Researcher: The target is stonustoxin subunit alpha-like, from Eupercaria, with this sequence: MASEKKASPFAGKPFTPGEIYDVKKEELTKIAEDLTMDPDTVNNQLTLSQGNKKATNGAWQKYPPRPERFVVHPEVFAKESLKGIHYWEVEWSDTPKESVYVGVAYGSIDRKSGGSCTEFGNNSKSWVFGQTAEPTSEPRLRAYYNGKVWEGPFPSGGCKVVGVLLDWHSSTLSFYKISGTERVALYRFQTKFTEPVYPCFWVGKSGNYVDLRPVS

The starting design is a 66-residue minibinder: MTLQQVLEFFKDKMDPEGYEGFVEAVKRGAKHFPGDPKAQVEMAIEMAREYLPDEWDRLVKELKAL

Here is the predicted structure of the unmutated complex.
């Protein structure tokens, strides 16, 4: 088995929201994950396309029943379970009035029960970052863990592509705006992980999407 | 058969938390079939299988015999 040790190109740098990090592509490539979404977990509101790299909320899908399927909320897991240091990039729909969230969750998460506690970010088994649809106000960024919300300003110039950095052993999950070659710090969870985590996606309202992009 | 009749039929077949999830899943799915009560009923019956995989075939026969 290959060594689990990976160097983070962000190591030794403070996390300061709004700060721009100059990170070489070859260093990102060393920790990059080529993720795919898991069709056995995908909710019926989501269509998978582009080799399971894109999830779109739209026409209701007649998927076969699975123990692993999210049946209530418009949610899907990546196929890969992760520990260690991993980085991936997500493009999401750029209409900030729509709710789209990305993050990580434990495989032990409840997938079938009702109520808000089974939504990603509304329980102690999932951590998500995204944008909110607000009918009467400026768009906002939000982060959810265990029903607690952090809210911050939407970055000027927009936020179409988000980089996600998992450092499982250092207990951080970090989110960056990708703008060309720049990574702009947005939000960091500091939390102890006790299980391997799956990259996860919540895609609200018809027409919204998440798309797993190659690291650039 | 109506969507409400399907929901009522399954109410005493599932534990309370399972039924709550089933109702919510059906409510969300029904929004994808506006003005099509037959499609909504079919979707709800299919969703019941996620909650009652071992009993579904028998229960669907019972439901359709009503």
């Amino acid at each position: 088995m290959a060594s689990e040790k990976k160097a983070s190109p962000f190591a030794g740098k403070p996390f300061t929201p709004g700060e721009i990090y100059d990170v070489k592509k070859e260093e990102l490539t060393k920790i990059a994950e080529d993720l795919t979404m898991d069709p056995d977990t995908v909710n019926n509101q989501l269509t998978l396309s582009q080799g399971n790299k894109k999830a779109t909320n739209g026409a209701w899908q007649k998927y076969p029943p699975r123990p692993e399927r999210f049946v209530v909320h418009p949610e899907v897991f990546a196929k890969e379970s992760l520990k260690g240091i991993h980085y991936w990039e997500v493009e999401w729909s750029d209409t900030p009035k729509e709710s789209v969230y990305v993050g990580v969750a434990y495989g032990s998460i409840d997938r079938k029960s009702g109520g808000s506690c089974t939504e990603f970010g509304n329980n102690s088994k999932s951590w998500v970052f995204g944008q909110t649809a607000e009918p009467t106000s400026e768009p906002r960024l939000r982060a959810y863990y265990n029903g607690k919300v952090w809210e911050g300003p939407f970055p000027s110039g927009g936020c179409k592509v988000v980089g996600v950095l998992l450092d499982w052993h250092s207990s951080t999950l970090s989110f960056y705006k990708i703008s060309g070659t720049e990574r702009v710090a947005l939000y960091r969870f500091q939390t102890k992980f006790t299980e391997p985590v799956y990259p996860c996606f919540w895609v609200g309202k018809s027409g919204n999407y998440v798309d797993l992009r190659p690291v650039s | 058969m109506t969507l409400q009749q399907v929901l009522e039929f399954f109410k005493d077949k599932m534990d309370p938390e399972g039924y709550e999830g089933f109702v919510e899943a059906v409510k969300r799915g029904a929004k994808h079939f506006p003005g099509d009560p037959k499609a909504q009923v079919e979707m709800a019956i299919e969703m019941a299988r996620e909650y009652l995989p071992d009993e579904w075939d028998r229960l669907v026969k019972e439901l359709k015999a009503l």

Modeller: All the structures and binding outcomes here are computer predictions, not measurements.

Researcher: The first mutant carries E17Y, in the binder's second helix. How does it fare?

Modeller: Predicted binding is much stronger, making this the current lead. The glutamate only grazes target S113 and G114, whereas the tyrosine's backbone hydrogen-bonds to the backbone of G114. Elsewhere, binder H32 gains a hydrogen bond to target Q45, and binder R28 loses one to target V72. Since the bond at position 17 uses the main chain, the gain may reflect better seating against this loop more than the ring itself.

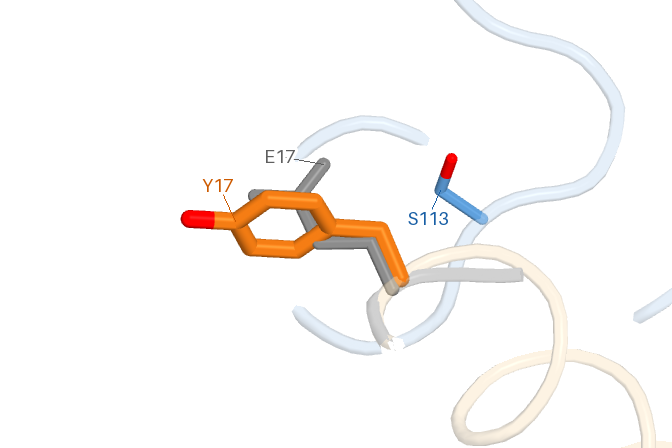
E17Y is shown near target S113, with the old side chain gray, the new one orange and the target blue. These views use one predicted model apiece and draw its polar contacts as dashes; some don't hold up in repeat predictions, and the text doesn't count them.

Researcher: What about D15T, in the binder loop just before that helix?

Modeller: It is expected to hurt, so D15 stays. Neither residue keeps a stable contact with the target. Binder R28 comes to rest against target V72 while binder A25 loses contact with target V71, but these indirect shifts do not clearly explain the drop.

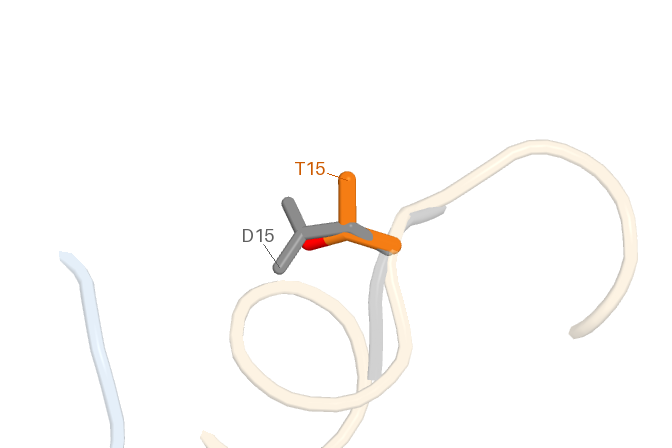
D15T is shown with no target residue near enough to draw.

Researcher: And E50L, in the binder's third helix?

Modeller: Predicted binding is essentially unchanged, and the current lead keeps E50. The glutamate lies against target P65, R69 and V71, hydrogen-bonds to the R66 backbone, and forms salt bridges with R69 and K112. Leucine retains the P65 and V71 packing and makes a backbone hydrogen bond to K112. Those contacts may offset the lost charge pairs.

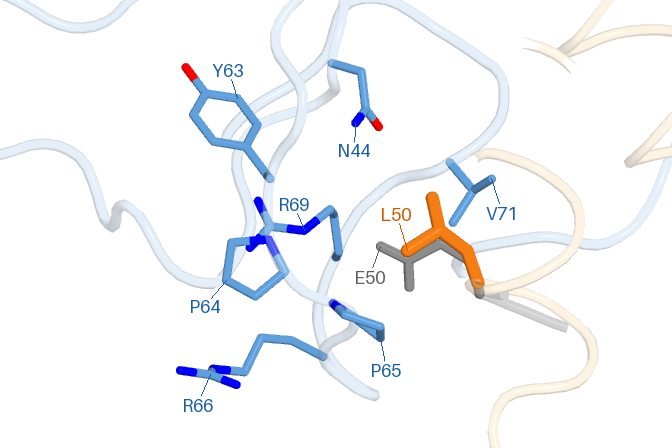
E50L is shown among target residues including P65, R66, R69 and V71.

Researcher: What does E50W do at the same position?

Modeller: The calculation strongly disfavors it, and it is dropped. Tryptophan touches target P65, R66, P67, R69, V71 and K112, and binder R28 gains contact with target Q45, but the glutamate's salt bridges and hydrogen bond disappear. Leucine loses those too without penalty, so the likelier problem is fitting such a bulky ring against these loops.

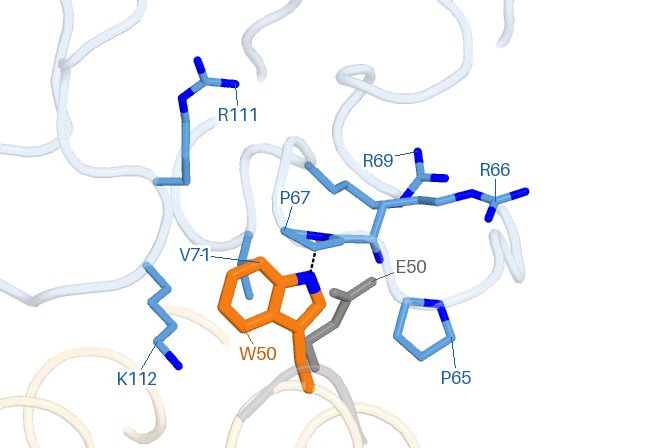
E50W appears with target residues including P65, P67, R69 and K112.

Researcher: How does E24D, in the second helix, compare?

Modeller: Predicted binding is far weaker, so E24 remains. The glutamate rests on target V72 and hydrogen-bonds to the backbone of G115. Aspartate has the same charge but is one carbon shorter, and may not reach. That is only an inference, because the mutant cannot be placed reliably on the target.

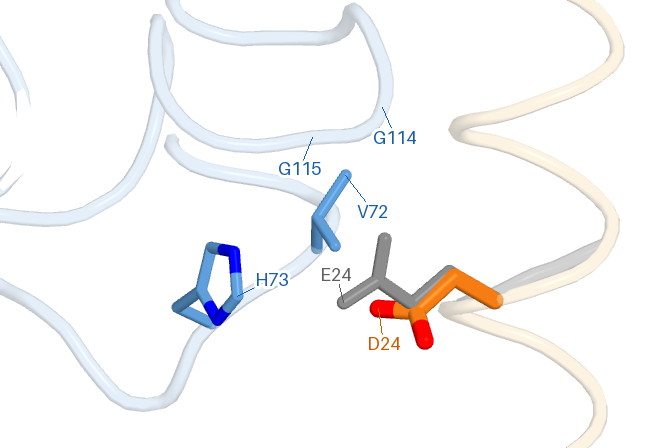
E24D is laid onto the earlier design's pose, beside target V72, H73, G114 and G115.

Researcher: What happens with M47L, in the third helix?

Modeller: Predicted binding is improved, and the substitution joins Y17 in the current lead. Methionine contacts target W60 and V71, while leucine contacts only W60, so added contacts are not the explanation. Leucine is also hydrophobic but less flexible, and may settle against the tryptophan ring at a lower cost.

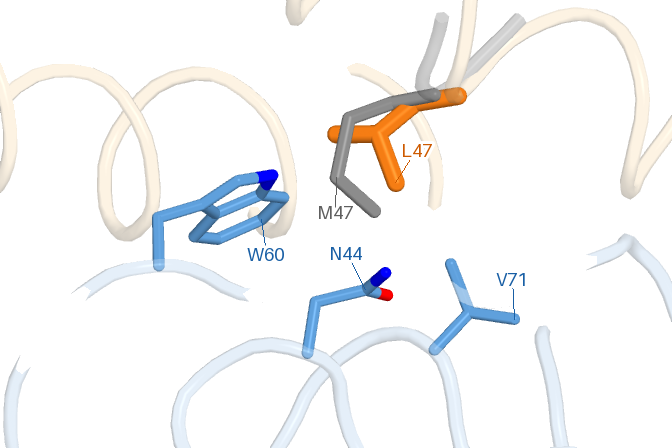
M47L is shown with target N44, W60 and V71.

Researcher: And H32Q, toward the end of the second helix?

Modeller: The predicted effect is strongly negative, and H32 is kept. Histidine sits against target Q45 and W60 and hydrogen-bonds to the backbone of G58. Glutamine preserves only the W60 contact. Although it can form hydrogen bonds, its flexible amide apparently fails to reproduce the ring's geometry.

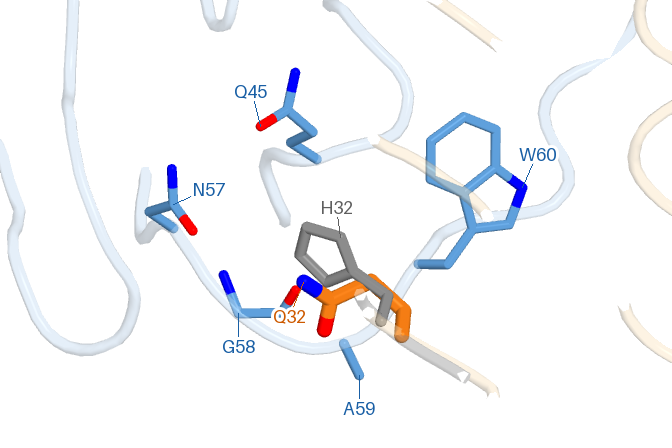
H32Q is shown near target Q45, N57, G58, A59 and W60.

Researcher: What comes of G29W, about a turn earlier in that helix?

Modeller: It is expected to hurt badly, so the glycine stays. G29 only brushes target W60. Tryptophan reaches target N43, Q45, H73 and P74, but binder H32 loses its packing against W60. The added bulk seems to disturb a neighboring contact worth more than the new ones.

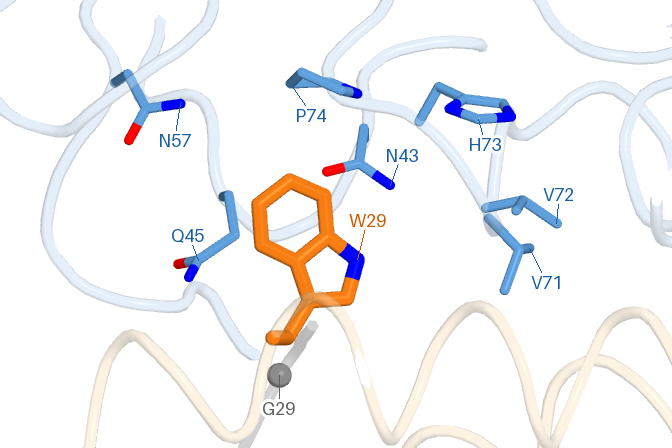
G29W appears among target residues including N43, Q45, H73 and P74.

Researcher: How about Y51Q, in the third helix?

Modeller: Predicted binding stays about level, and the current lead retains Y51. Tyrosine lies against target V71 and K112 and hydrogen-bonds to the K112 backbone, and glutamine keeps just that bond. Binder A25 and H32 also lose packing against target V71 and Q45, respectively, and binder E46 loses a salt bridge to target K62. That these losses are tolerated suggests the hydrogen bond matters more than the ring.

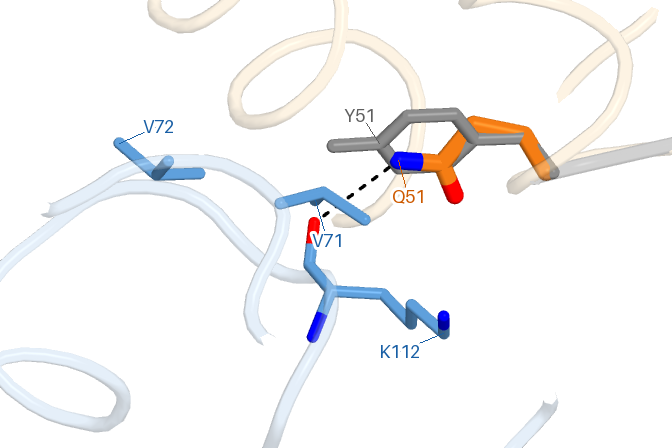
Y51Q is shown beside target V71, V72 and K112.

Researcher: What is the result for E42R, earlier in the same helix?

Modeller: Predicted binding is sharply reduced, so E42 is retained. The glutamate forms a salt bridge with target K62, whereas arginine finds no lasting partner. Reversing the charge removes an attraction and probably adds repulsion from the lysine.

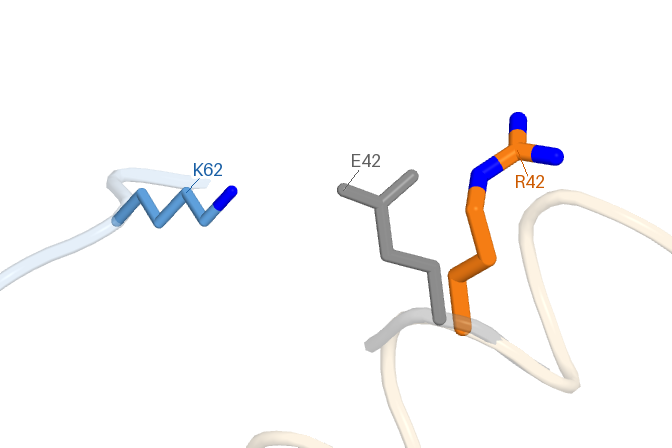
E42R is shown with target K62.

Researcher: Back at binder position 51, what does Y51D give?

Modeller: Much weaker predicted binding, and it is set aside. No dependable bound arrangement emerges to compare with tyrosine's contacts at target V71 and K112. Given that glutamine is tolerated, aspartate may be too short, or may suffer because its charged side chain cannot donate a hydrogen bond to the K112 backbone.

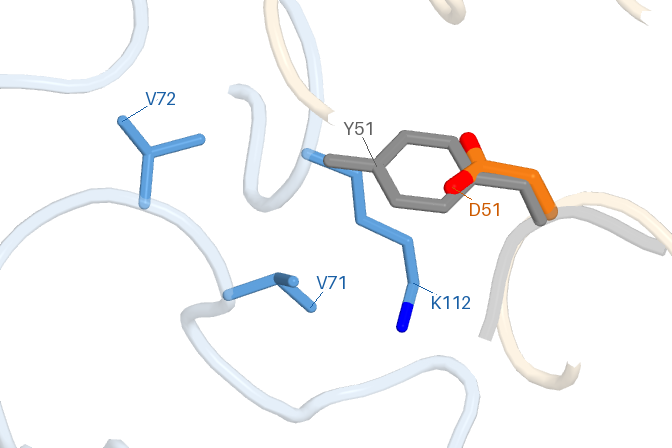
Y51D is overlaid on the earlier design's pose, near target V71, V72 and K112.

Researcher: And M43R, also in the third helix?

Modeller: It is heavily disfavored by the calculation, so M43 stays. Methionine is among the binder side chains gathered around target W60. The mutant's placement is too uncertain to read contacts from, but a charged group plausibly sits poorly in that largely nonpolar cluster.

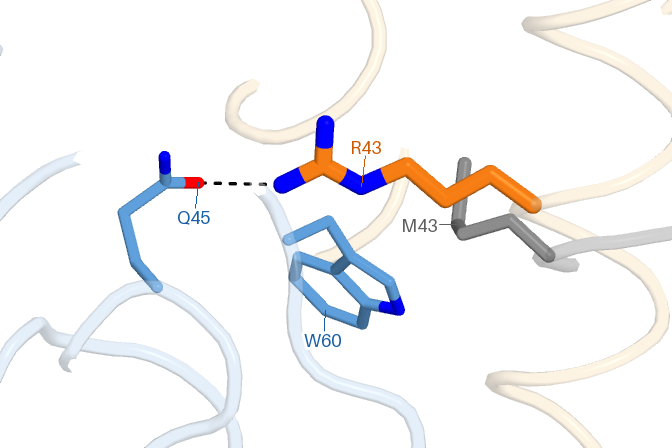
M43R is shown near target Q45 and W60.

Researcher: Returning to binder position 17, how does Y17S do?

Modeller: Predicted binding is stronger, and the current lead now carries S17 with L47. Serine keeps the main-chain hydrogen bond to target G114 and adds a bond to S113, although binder E46 loses its packing and salt bridge with target K62. The aromatic ring is evidently dispensable, and a small polar residue may fit this serine- and glycine-rich loop more closely.

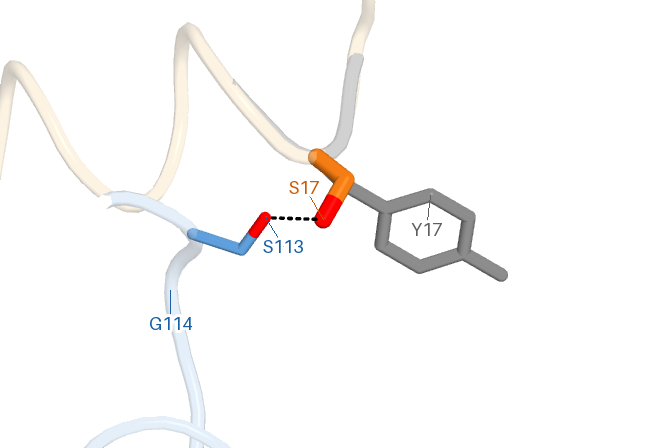
Y17S is shown beside target S113 and G114.

Researcher: What about H32L, in the second helix?

Modeller: Predicted binding falls steeply, and the histidine stays. Leucine still touches target Q45 and W60, but cannot make histidine's hydrogen bonds to Q45 and the G58 backbone. Binder E50 also loses packing against target R69. Together with H32Q, this suggests the site needs both packing and a precisely placed polar group.

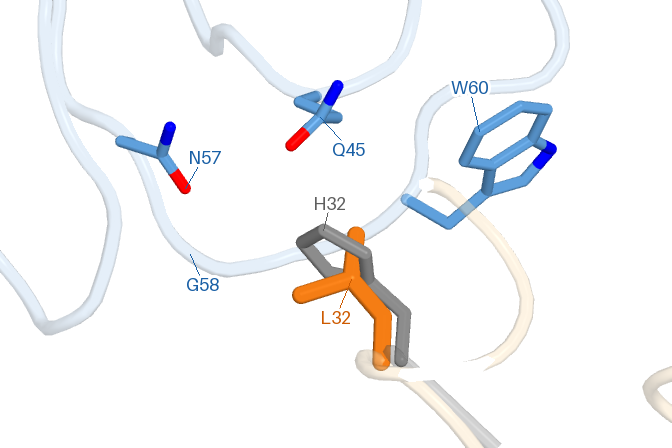
H32L appears with target Q45, N57, G58 and W60.

Researcher: How does the loop substitution D15T behave on the current lead?

Modeller: Its predicted effect is roughly neutral here, and it is not adopted. Again, neither residue engages the target consistently, though binder S17 loses its hydrogen bond to target S113. The contacts do not explain why this substitution is disfavored on the earlier background, and the result cautions against crediting the S113 bond alone for serine's advantage.

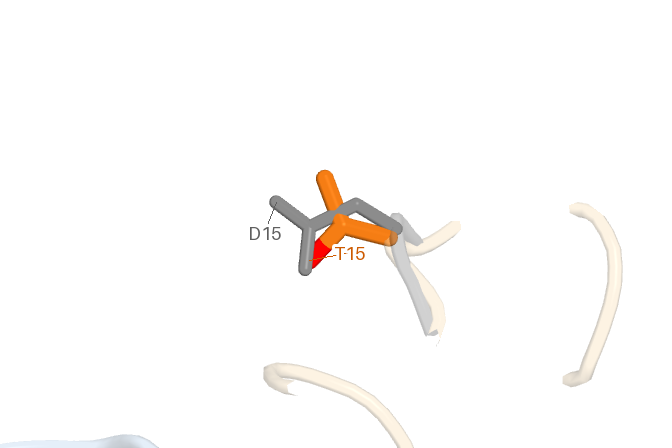
D15T is shown without target residues, as none lies close enough.

Researcher: And L47Q, in the third helix?

Modeller: That is expected to hurt considerably, so leucine is kept. Both residues contact target W60, so the contacts alone do not account for it. Methionine and leucine are both nonpolar, and glutamine may pay for shedding water from its amide without gaining a hydrogen bond in return.

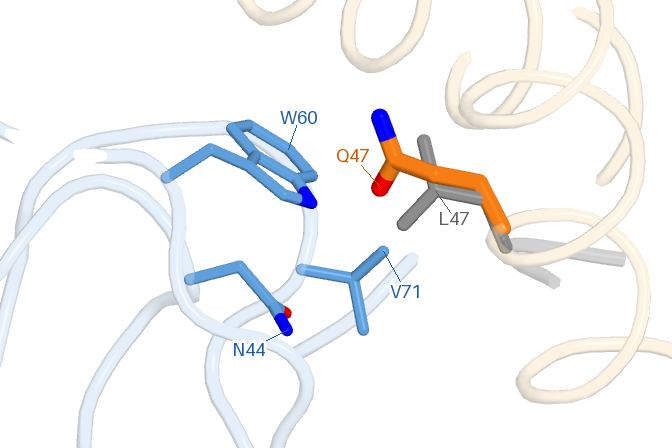
L47Q is shown with target N44, W60 and V71.

Researcher: Which design ranks highest overall?

Modeller: The one carrying E17S and M47L relative to the start. Its predicted binding is far stronger than the starting design's, and its interface is modelled with confidence.

Its sequence is: MTLQQVLEFFKDKMDPSGYEGFVEAVKRGAKHFPGDPKAQVEMAIELAREYLPDEWDRLVKELKAL

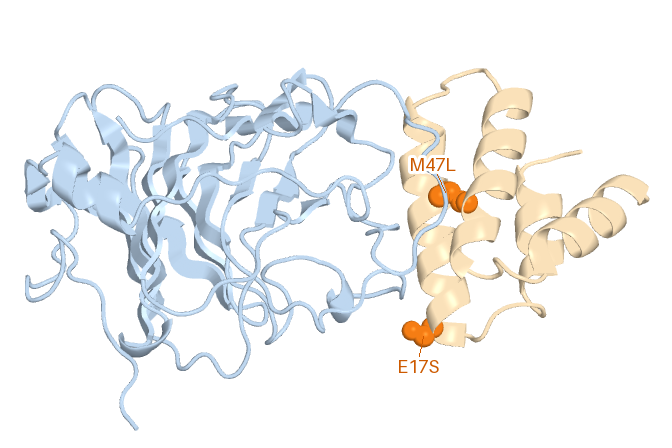
The whole final complex shows the target in pale blue and the binder in pale orange, with side chains that differ from the start as orange spheres.

Researcher: So what does this target want from a binder?

Modeller: The predictions favor a largely nonpolar cluster around target W60, formed by binder H32, F33, M43 and L47. Leucine is preferred to methionine at 47, while glutamine there and arginine at 43 are strongly disfavored. Histidine suits position 32, probably because it both packs and hydrogen-bonds, and nearby position 29 does much better as glycine than as tryptophan.

Along the target loop from K112 to G115, they favor hydrogen bonds to the backbone. On the binder, that means a small polar serine at 17, the full reach of glutamate at 24, and tyrosine or glutamine at 51. Binder position 42 prefers glutamate opposite target K62, while position 50 accepts glutamate or leucine against target P65 and V71.

The predictions argue against aspartate at binder 24 or 51, a charge reversal at 42, and tryptophan at 29 or 50, even though that large ring touches more of the target.